Mutating a minibinder against a bacterial NADH dehydrogenase

Target, NADH dehydrogenase from Pseudomonadota: MPSGSPRASRAPSDQRMKMSRERDAGGPIVRGLSAAGFRLDETTVLSAALLTVSDAEAWTPPPLAELTEEALAPILEPAPEFILIGTGDTLARPPRALVDALDARGIGVEAMDSRAAAKAWGVLRSEGRQIGAALYPLGGDPQR

Starting minibinder, 70 residues: DLFYVAHYKVFDANGLPLVTIYVFADDDENVYLGVRHDNPVTPAQFRVIERFMRGVLRYERREARRRAAR

Backbone model:
């Protein structure tokens, strides 16, 4: 410890501890769900979304079984560490060809239902992860 | 469902991170805290962290009520 500080019989650390409120490094965060979809910062709600570390955009997804890299283009440049695919109300499997193609590029795929993906996004982004997400719409009823 | 809202980093006097306090809100805007331990804390530091967490909870509950009123 630097000279001039109190010794162990004192509690100087509690008087000099600091706390700072942080958000992620910027960019979109899913803050909740509504009947209309994924609620982002402020008043934006998207029924289906593509998320990057800097942007959120509304998305008109193809059927999951027909999902291709082309449909995901906005979240693949620059290449993320991995992407989350929110598959709607329940977990479903993205096309194997898509997963294999992304794996060949060093891009991981984590599939989960869209509610789980939306929750995971905020935590992963709070940790500074360089990720993308593609969120299929929910049916409007919350699940437990 | 719990959604990330914000987090707080807590440091000792020398800038060593001690804990990270995560703030989550559910669909009704109820607020919950989680704590990640980044480094060991002394009992005295833990008491300060508890005080910080009470302040965080008060502030974040107020902010959540503002969001719910929109």
């Amino acid at each position: 410890m630097p000279s001039g500080s109190p010794r162990a019989s004192r509690a100087p650390s509690d008087q000099r501890m600091k706390m700072s409120r942080e958000r992620d490094a910027g960019g979109p965060i899913v803050r909740g769900l509504s009947a209309a979809g994924f609620r982002l910062d402020e008043t934006t709600v998207l029924s289906a979304a593509l998320l990057t570390v800097s942007d959120a955009e509304a998305w008109t997804p193809p059927p999951l079984a027909e999902l291709t890299e082309e449909a995901l283009a906005p979240i693949l440049e620059p290449a993320p560490e991995f992407i989350l695919i929110g598959t709607g109300d329940t977990l479903a499997r993205p096309p194997r060809a898509l997963v294999d193609a992304l794996d060949a590029r060093g891009i991981g795929v984590e599939a989960m239902d869209s509610r789980a993906a939306a929750k995971a996004w905020g935590v992963l982004r709070s940790e500074g992860r360089q990720i993308g997400a593609a969120l299929y719409p929910l049916g409007g009823d919350p699940q437990r | 469902d719990l959604f990330y809202v914000a987090h707080y980093k807590v440091f000792d006097a020398n800038g060593l991170p001690l804990v990270t306090i995560y703030v989550f809100a559910d669909d009704d805007e109820n607020v919950y805290l989680g704590v990640r331990h980044d480094n060991p804390v002394t009992p005295a530091q833990f008491r300060v962290i508890e005080r910080f967490m009470r302040g965080v909870l008060r502030y974040e509950r107020r902010e959540a009520r503002r969001r719910a009123a929109r």

The site on the target comprises a strand and its flanking loops from Gln15 to Glu22, a stretch from Ile29 to Leu33, and a helix face from Arg115 to Glu127. The binder's first strand pairs with the target backbone at Lys18, Ser20 and Glu22, with further binder strands and a helix alongside. All structures and effects described here come from a prediction model, and real binding may differ. Each mutant is made from the best binder so far, the incumbent, and compared with it.

With F11H/E60S, predicted binding is weaker. On the first strand, His11 keeps the backbone hydrogen bond that Phe11 makes to target Lys18. On the helix, Ser60 loses the salt bridge from Glu60 to target Arg21. Binder Glu63 takes it over, but some packing on target Met17, Met19 and Arg21 disappears. Either mutation could be responsible.

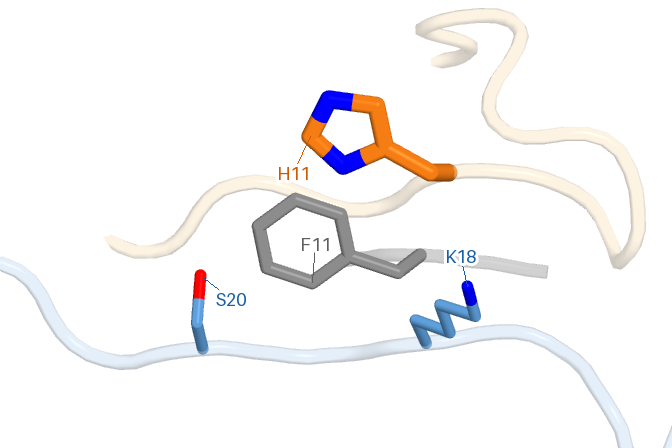
F11H beside target Lys18 and Ser20, with the old side chain gray, the new one orange and target residues blue. Each close-up shows one of several predicted models, with close polar atoms joined by dashes; the text follows the consensus of the predictions, so the two can differ.

Y8E/K9Y is a far poorer predicted binder. Both positions lie in the paired strand, where Tyr8 rests on target Met19, Ser20 and Arg21 and hydrogen-bonds to Arg21, while Lys9 bonds to the backbone of target Ser20 and lies against Glu22. The mutant cannot be placed reliably, so the loss of the aromatic ring at position 8 is only a suspect.

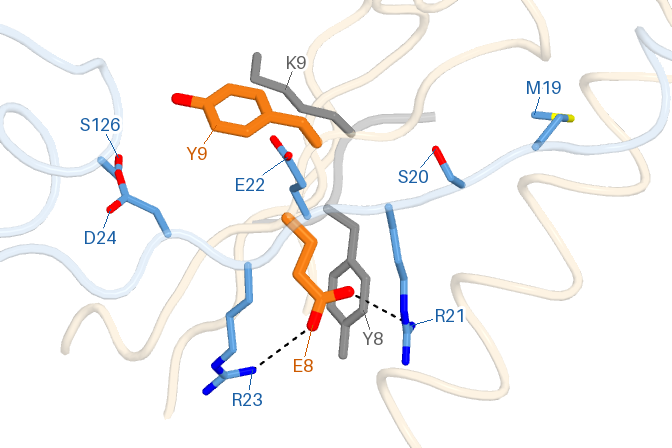
Y8E/K9Y with target residues Met19 to Asp24 and Ser126.

Y4I reduces predicted binding. Tyr4, early in the first strand, reaches target Ile29, Gly122 and Ser126, whereas Ile4 meets Gly122 and Val123, and binder Phe24 loses its contact with that valine. A flat ring probably covers the helix surface at the glycine better than a short, branched side chain.

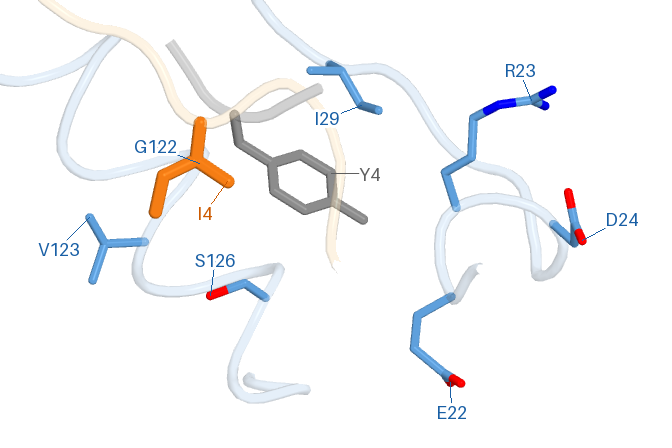
Y4I among target Ile29, Gly122, Val123 and Ser126.

Predicted binding is much weaker for D1Y/V56F, which has no dependable modelled position. It removes the N-terminal Asp1 that forms salt bridges with target Arg115 and Lys119, and enlarges the helix residue Val56 that sits on target Met19. Lost charge pairing and crowding are both plausible causes.

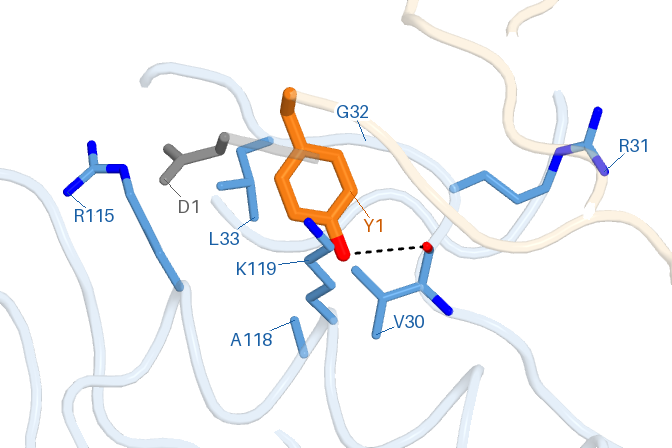
D1Y near target Arg115, Ala118 and Lys119.

A44I leaves predicted binding essentially unchanged, and the incumbent stays. This helix position only grazes target Asp14 with either side chain, so the added hydrophobic bulk seems to find little to cover.

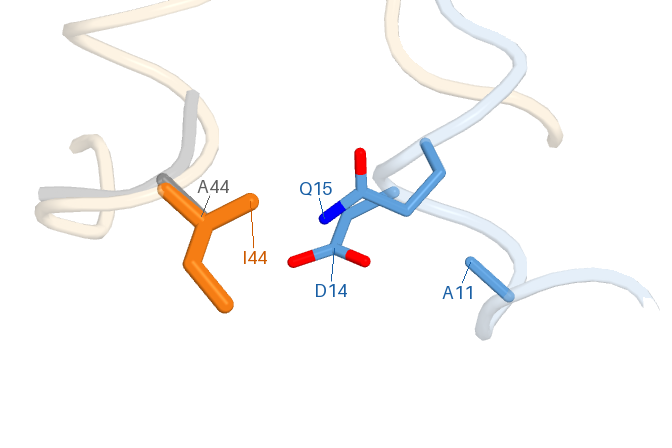
A44I near target Ala11, Asp14 and Gln15.

The mutant Y8Q/Y22S is predicted to destabilize the complex severely. Gln8 replaces the ring that lies along target Met19 to Arg21, and Ser22 replaces a second-strand tyrosine that lightly touches target Ser126 and Glu127. No trustworthy arrangement emerges. The resemblance to Y8E/K9Y points to Tyr8, although neither mutant isolates it.

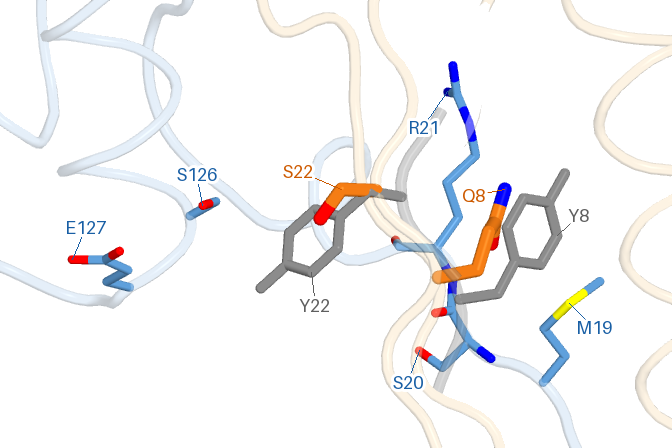
Y8Q/Y22S with target Met19, Ser20, Arg21, Ser126 and Glu127.

F52V is a poorer predicted binder. From the helix, Phe52 spans target Met17 and Met19, while Val52 reaches only Met19, and binder Val56 also loses touch with that residue. Valine is probably too small to fill this hydrophobic patch, and it is less suited to a helix.

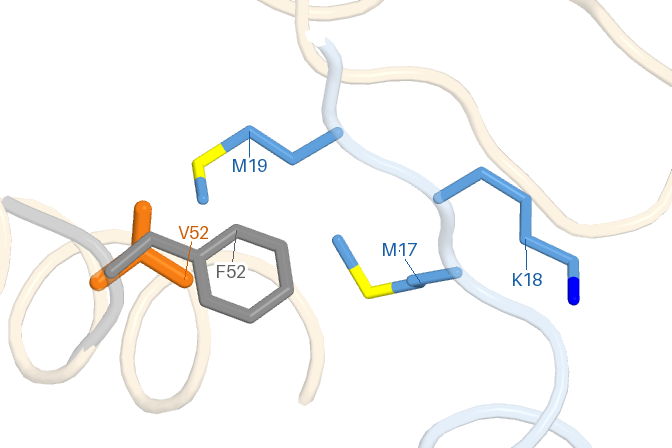
F52V facing target Met17, Lys18 and Met19.

For V5A, predicted binding is stronger, and this mutant becomes the incumbent. In the first strand, Val5 brushes target Arg21 and Arg23, and Ala5 brushes Arg23 and Ile29; the neighbouring binder Ala6 no longer rests on Arg21. These marginal contacts do not explain the gain.

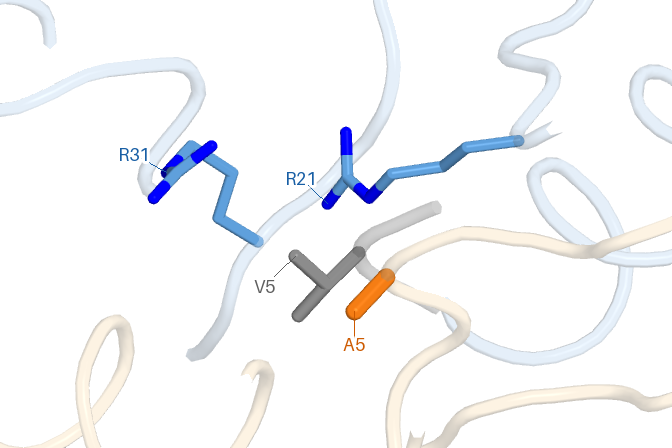
V5A near target Arg21 and Arg31.

Predicted binding is reduced by R36V/Q45T. Val36, on the third strand, cannot replace the salt bridge from Arg36 to target Glu127, while Thr45 on the helix meets target Met17 as Gln45 does. Binder Ala13 gains contact with target Arg16. The missing charge pair is the likelier cause, though the mutations are not tested apart.

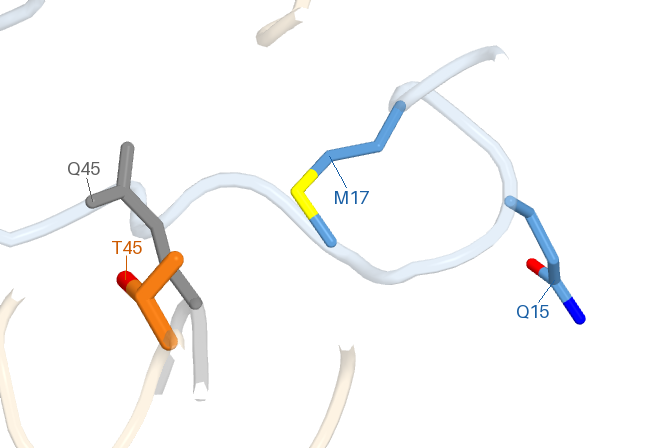
Q45T beside target Gln15 and Met17.

A44E/F52L makes little difference to predicted binding and is not kept. Position 44 has no persistent target contact before or after. Leu52 retains target Met19 and gives up Met17, as Val52 does, so that contact alone cannot explain the cost of valine. Leucine's greater size and preference for helices may suffice, unless Glu44 is masking a loss.

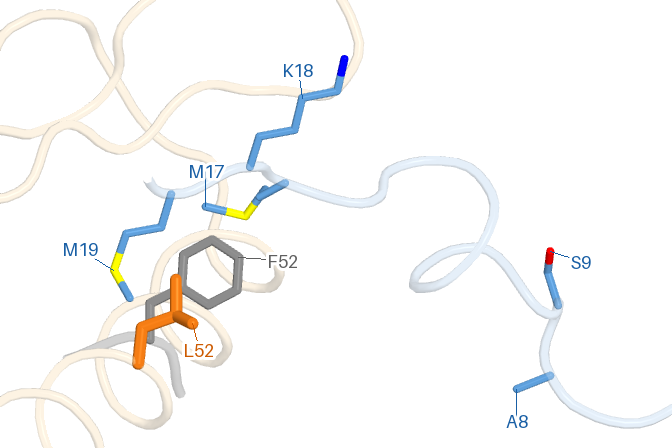
F52L with target Met17, Lys18 and Met19.

The conservative mutation E60D weakens predicted binding. Asp60 still forms the salt bridge to target Arg21, but binder Tyr8 and Val56 lose contact with target Met19, and Phe52 with Met17. The shorter acid may reach the arginine only by shifting the helix. Similar losses with F11H/E60S suggest that glutamate helps keep this region seated.

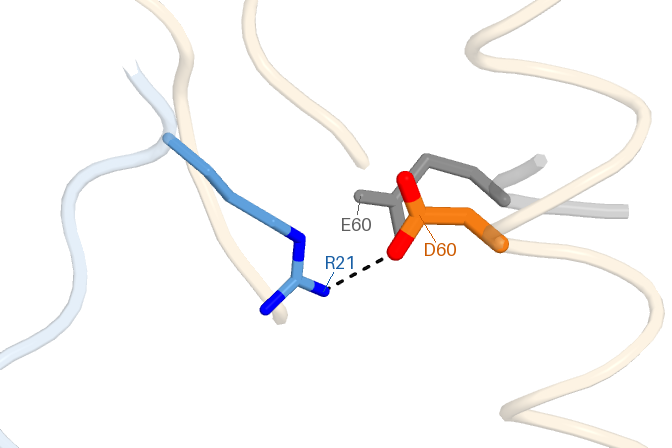
E60D opposite target Arg21.

V48F is predicted to destabilize the complex greatly. Val48, on the helix, touches target Met17, and Phe48 extends to Met19 as well. However, binder Phe52 loses Met17, and Tyr8 loses target Met19 and Ser20. The new ring appears to displace neighbours that already fit.

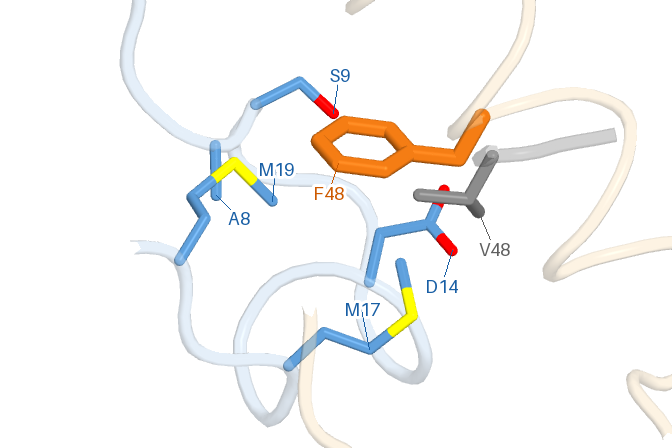
V48F with target Asp14, Met17 and Met19.

With V48T, predicted binding is about the same, and valine is retained. Threonine has nearly the same shape and still lies against target Met17, which suggests that size matters more here than a wholly nonpolar surface.

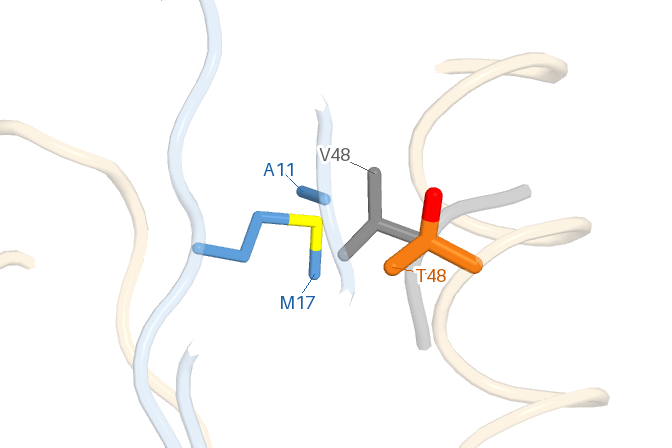
V48T beside target Ala11 and Met17.

L18E/F52Y gives much weaker predicted binding. On the second strand, Leu18 contacts target Met17, whereas Glu18 makes no lasting contact. Tyr52 keeps both target methionines and adds a hydrogen bond to the Met17 backbone. A charge beside this hydrophobic cluster is probably costly, though the new hydroxyl may also contribute.

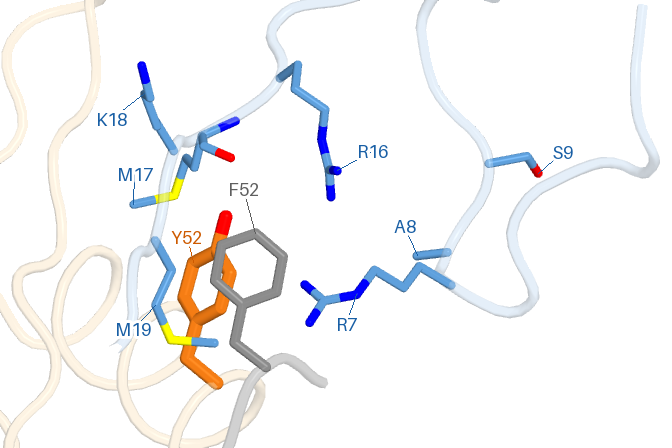
F52Y along target Arg16, Met17, Lys18 and Met19.

Predicted binding is improved by E29M/Q45M, which replaces the incumbent and carries V5A forward. Met29, on the third strand, gives up the salt bridge from Glu29 to target Arg39 and finds no stable partner. Met45 keeps the contact with target Met17, and binder Ala13 gains one with target Arg16. Methionine against methionine is a plausible benefit, but the credit cannot be divided between the mutations.

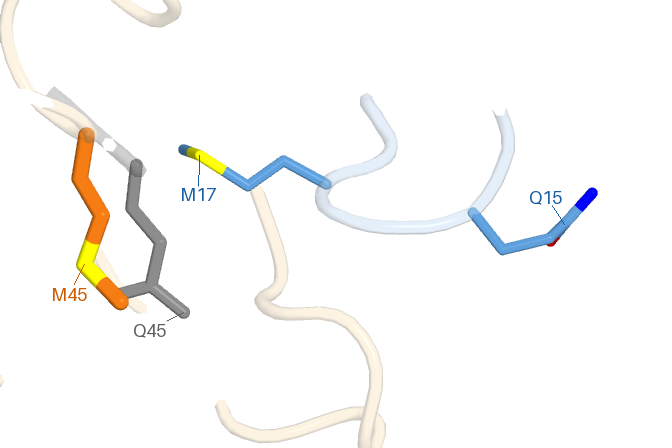
Q45M next to target Gln15 and Met17.

A6E/K9I is a much poorer predicted binder. Ala6 scarcely reaches target Arg21, whereas Glu6 forms salt bridges with Arg21 and Arg23 and hydrogen bonds to the nearby target backbone. Ile9 preserves the contacts of Lys9 with target Ser20 and Glu22, but binder Tyr8 loses its hydrogen bond to Arg21. Glu6 may compete for that arginine, or the loss of a positive charge beside Glu22 may matter.

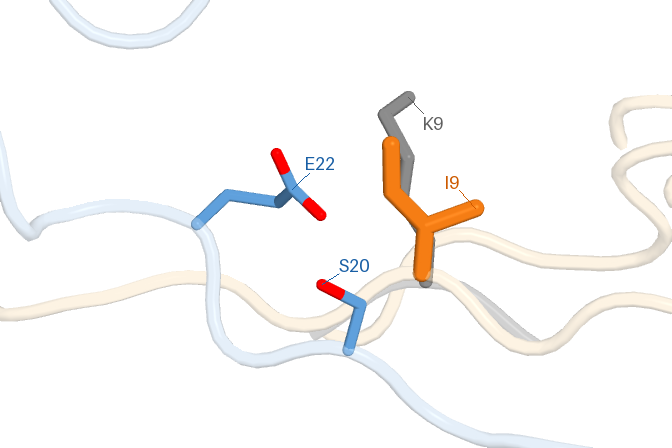
K9I beside target Ser20 and Glu22.

D27N/V56I has no clear effect on predicted binding and is set aside. Asp27, in a loop, skims target Gly32 and Leu33, while Asn27 hydrogen-bonds to the Leu33 backbone. Ile56 sits on target Met19 as valine does. The new bond brings no evident net gain, perhaps because it only replaces one to water.

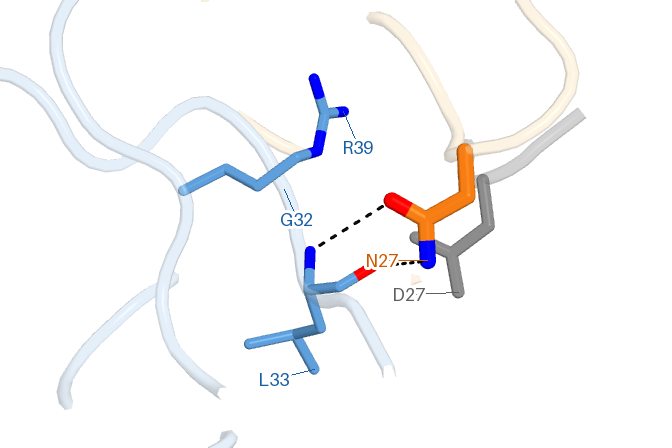
D27N near target Gly32, Leu33 and Arg39.

For H7Y/I21L, predicted binding falls sharply, and no reliable complex is modelled. His7, in the paired strand, lies between target Glu22 and Ser126 and hydrogen-bonds to the backbone of each, whereas Ile21 on the second strand hardly touches target Met19. Tyrosine may not fit the histidine's place, though Leu21 could instead disturb the binder's fold.

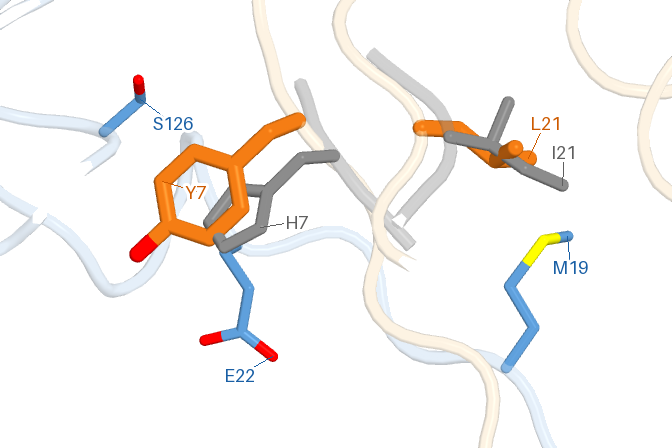
H7Y/I21L with target Met19, Glu22 and Ser126.

The best design is V5A/E29M/Q45M, a far better predicted binder than the start, with a confidently modelled interface.

Final sequence: DLFYAAHYKVFDANGLPLVTIYVFADDDMNVYLGVRHDNPVTPAMFRVIERFMRGVLRYERREARRRAAR

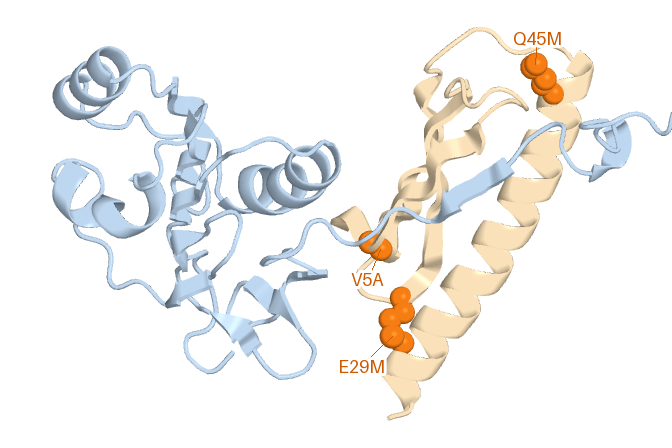
The final complex, with the target pale blue, the binder pale orange and the side chains that differ from the start as orange spheres.

Against this target, the predictions favor a binder strand paired with target Lys18 to Glu22. That strand carries an aromatic Tyr4 against the target helix, a small Ala5, and His7, Tyr8 and Lys9, although the evidence for these last residues comes only from double mutants. Target Met17 and Met19 are best covered by a fitted hydrophobic cluster of binder Leu18, Met45, Val48, Ile49, Phe52 and Val56. Position 48 should stay valine-sized, position 52 appears to need at least the bulk of leucine, and position 44 is permissive.

Around this cluster, the predictions favor a full-length Glu60 facing target Arg21 and, less certainly, Asp1 facing target Arg115 and Lys119 and Arg36 facing target Glu127. They disfavor a ring at position 48 and, probably, a charge at position 18. Above all, they give no support to adding contacts that come at the expense of binder Tyr8 or the packing on the target's methionines.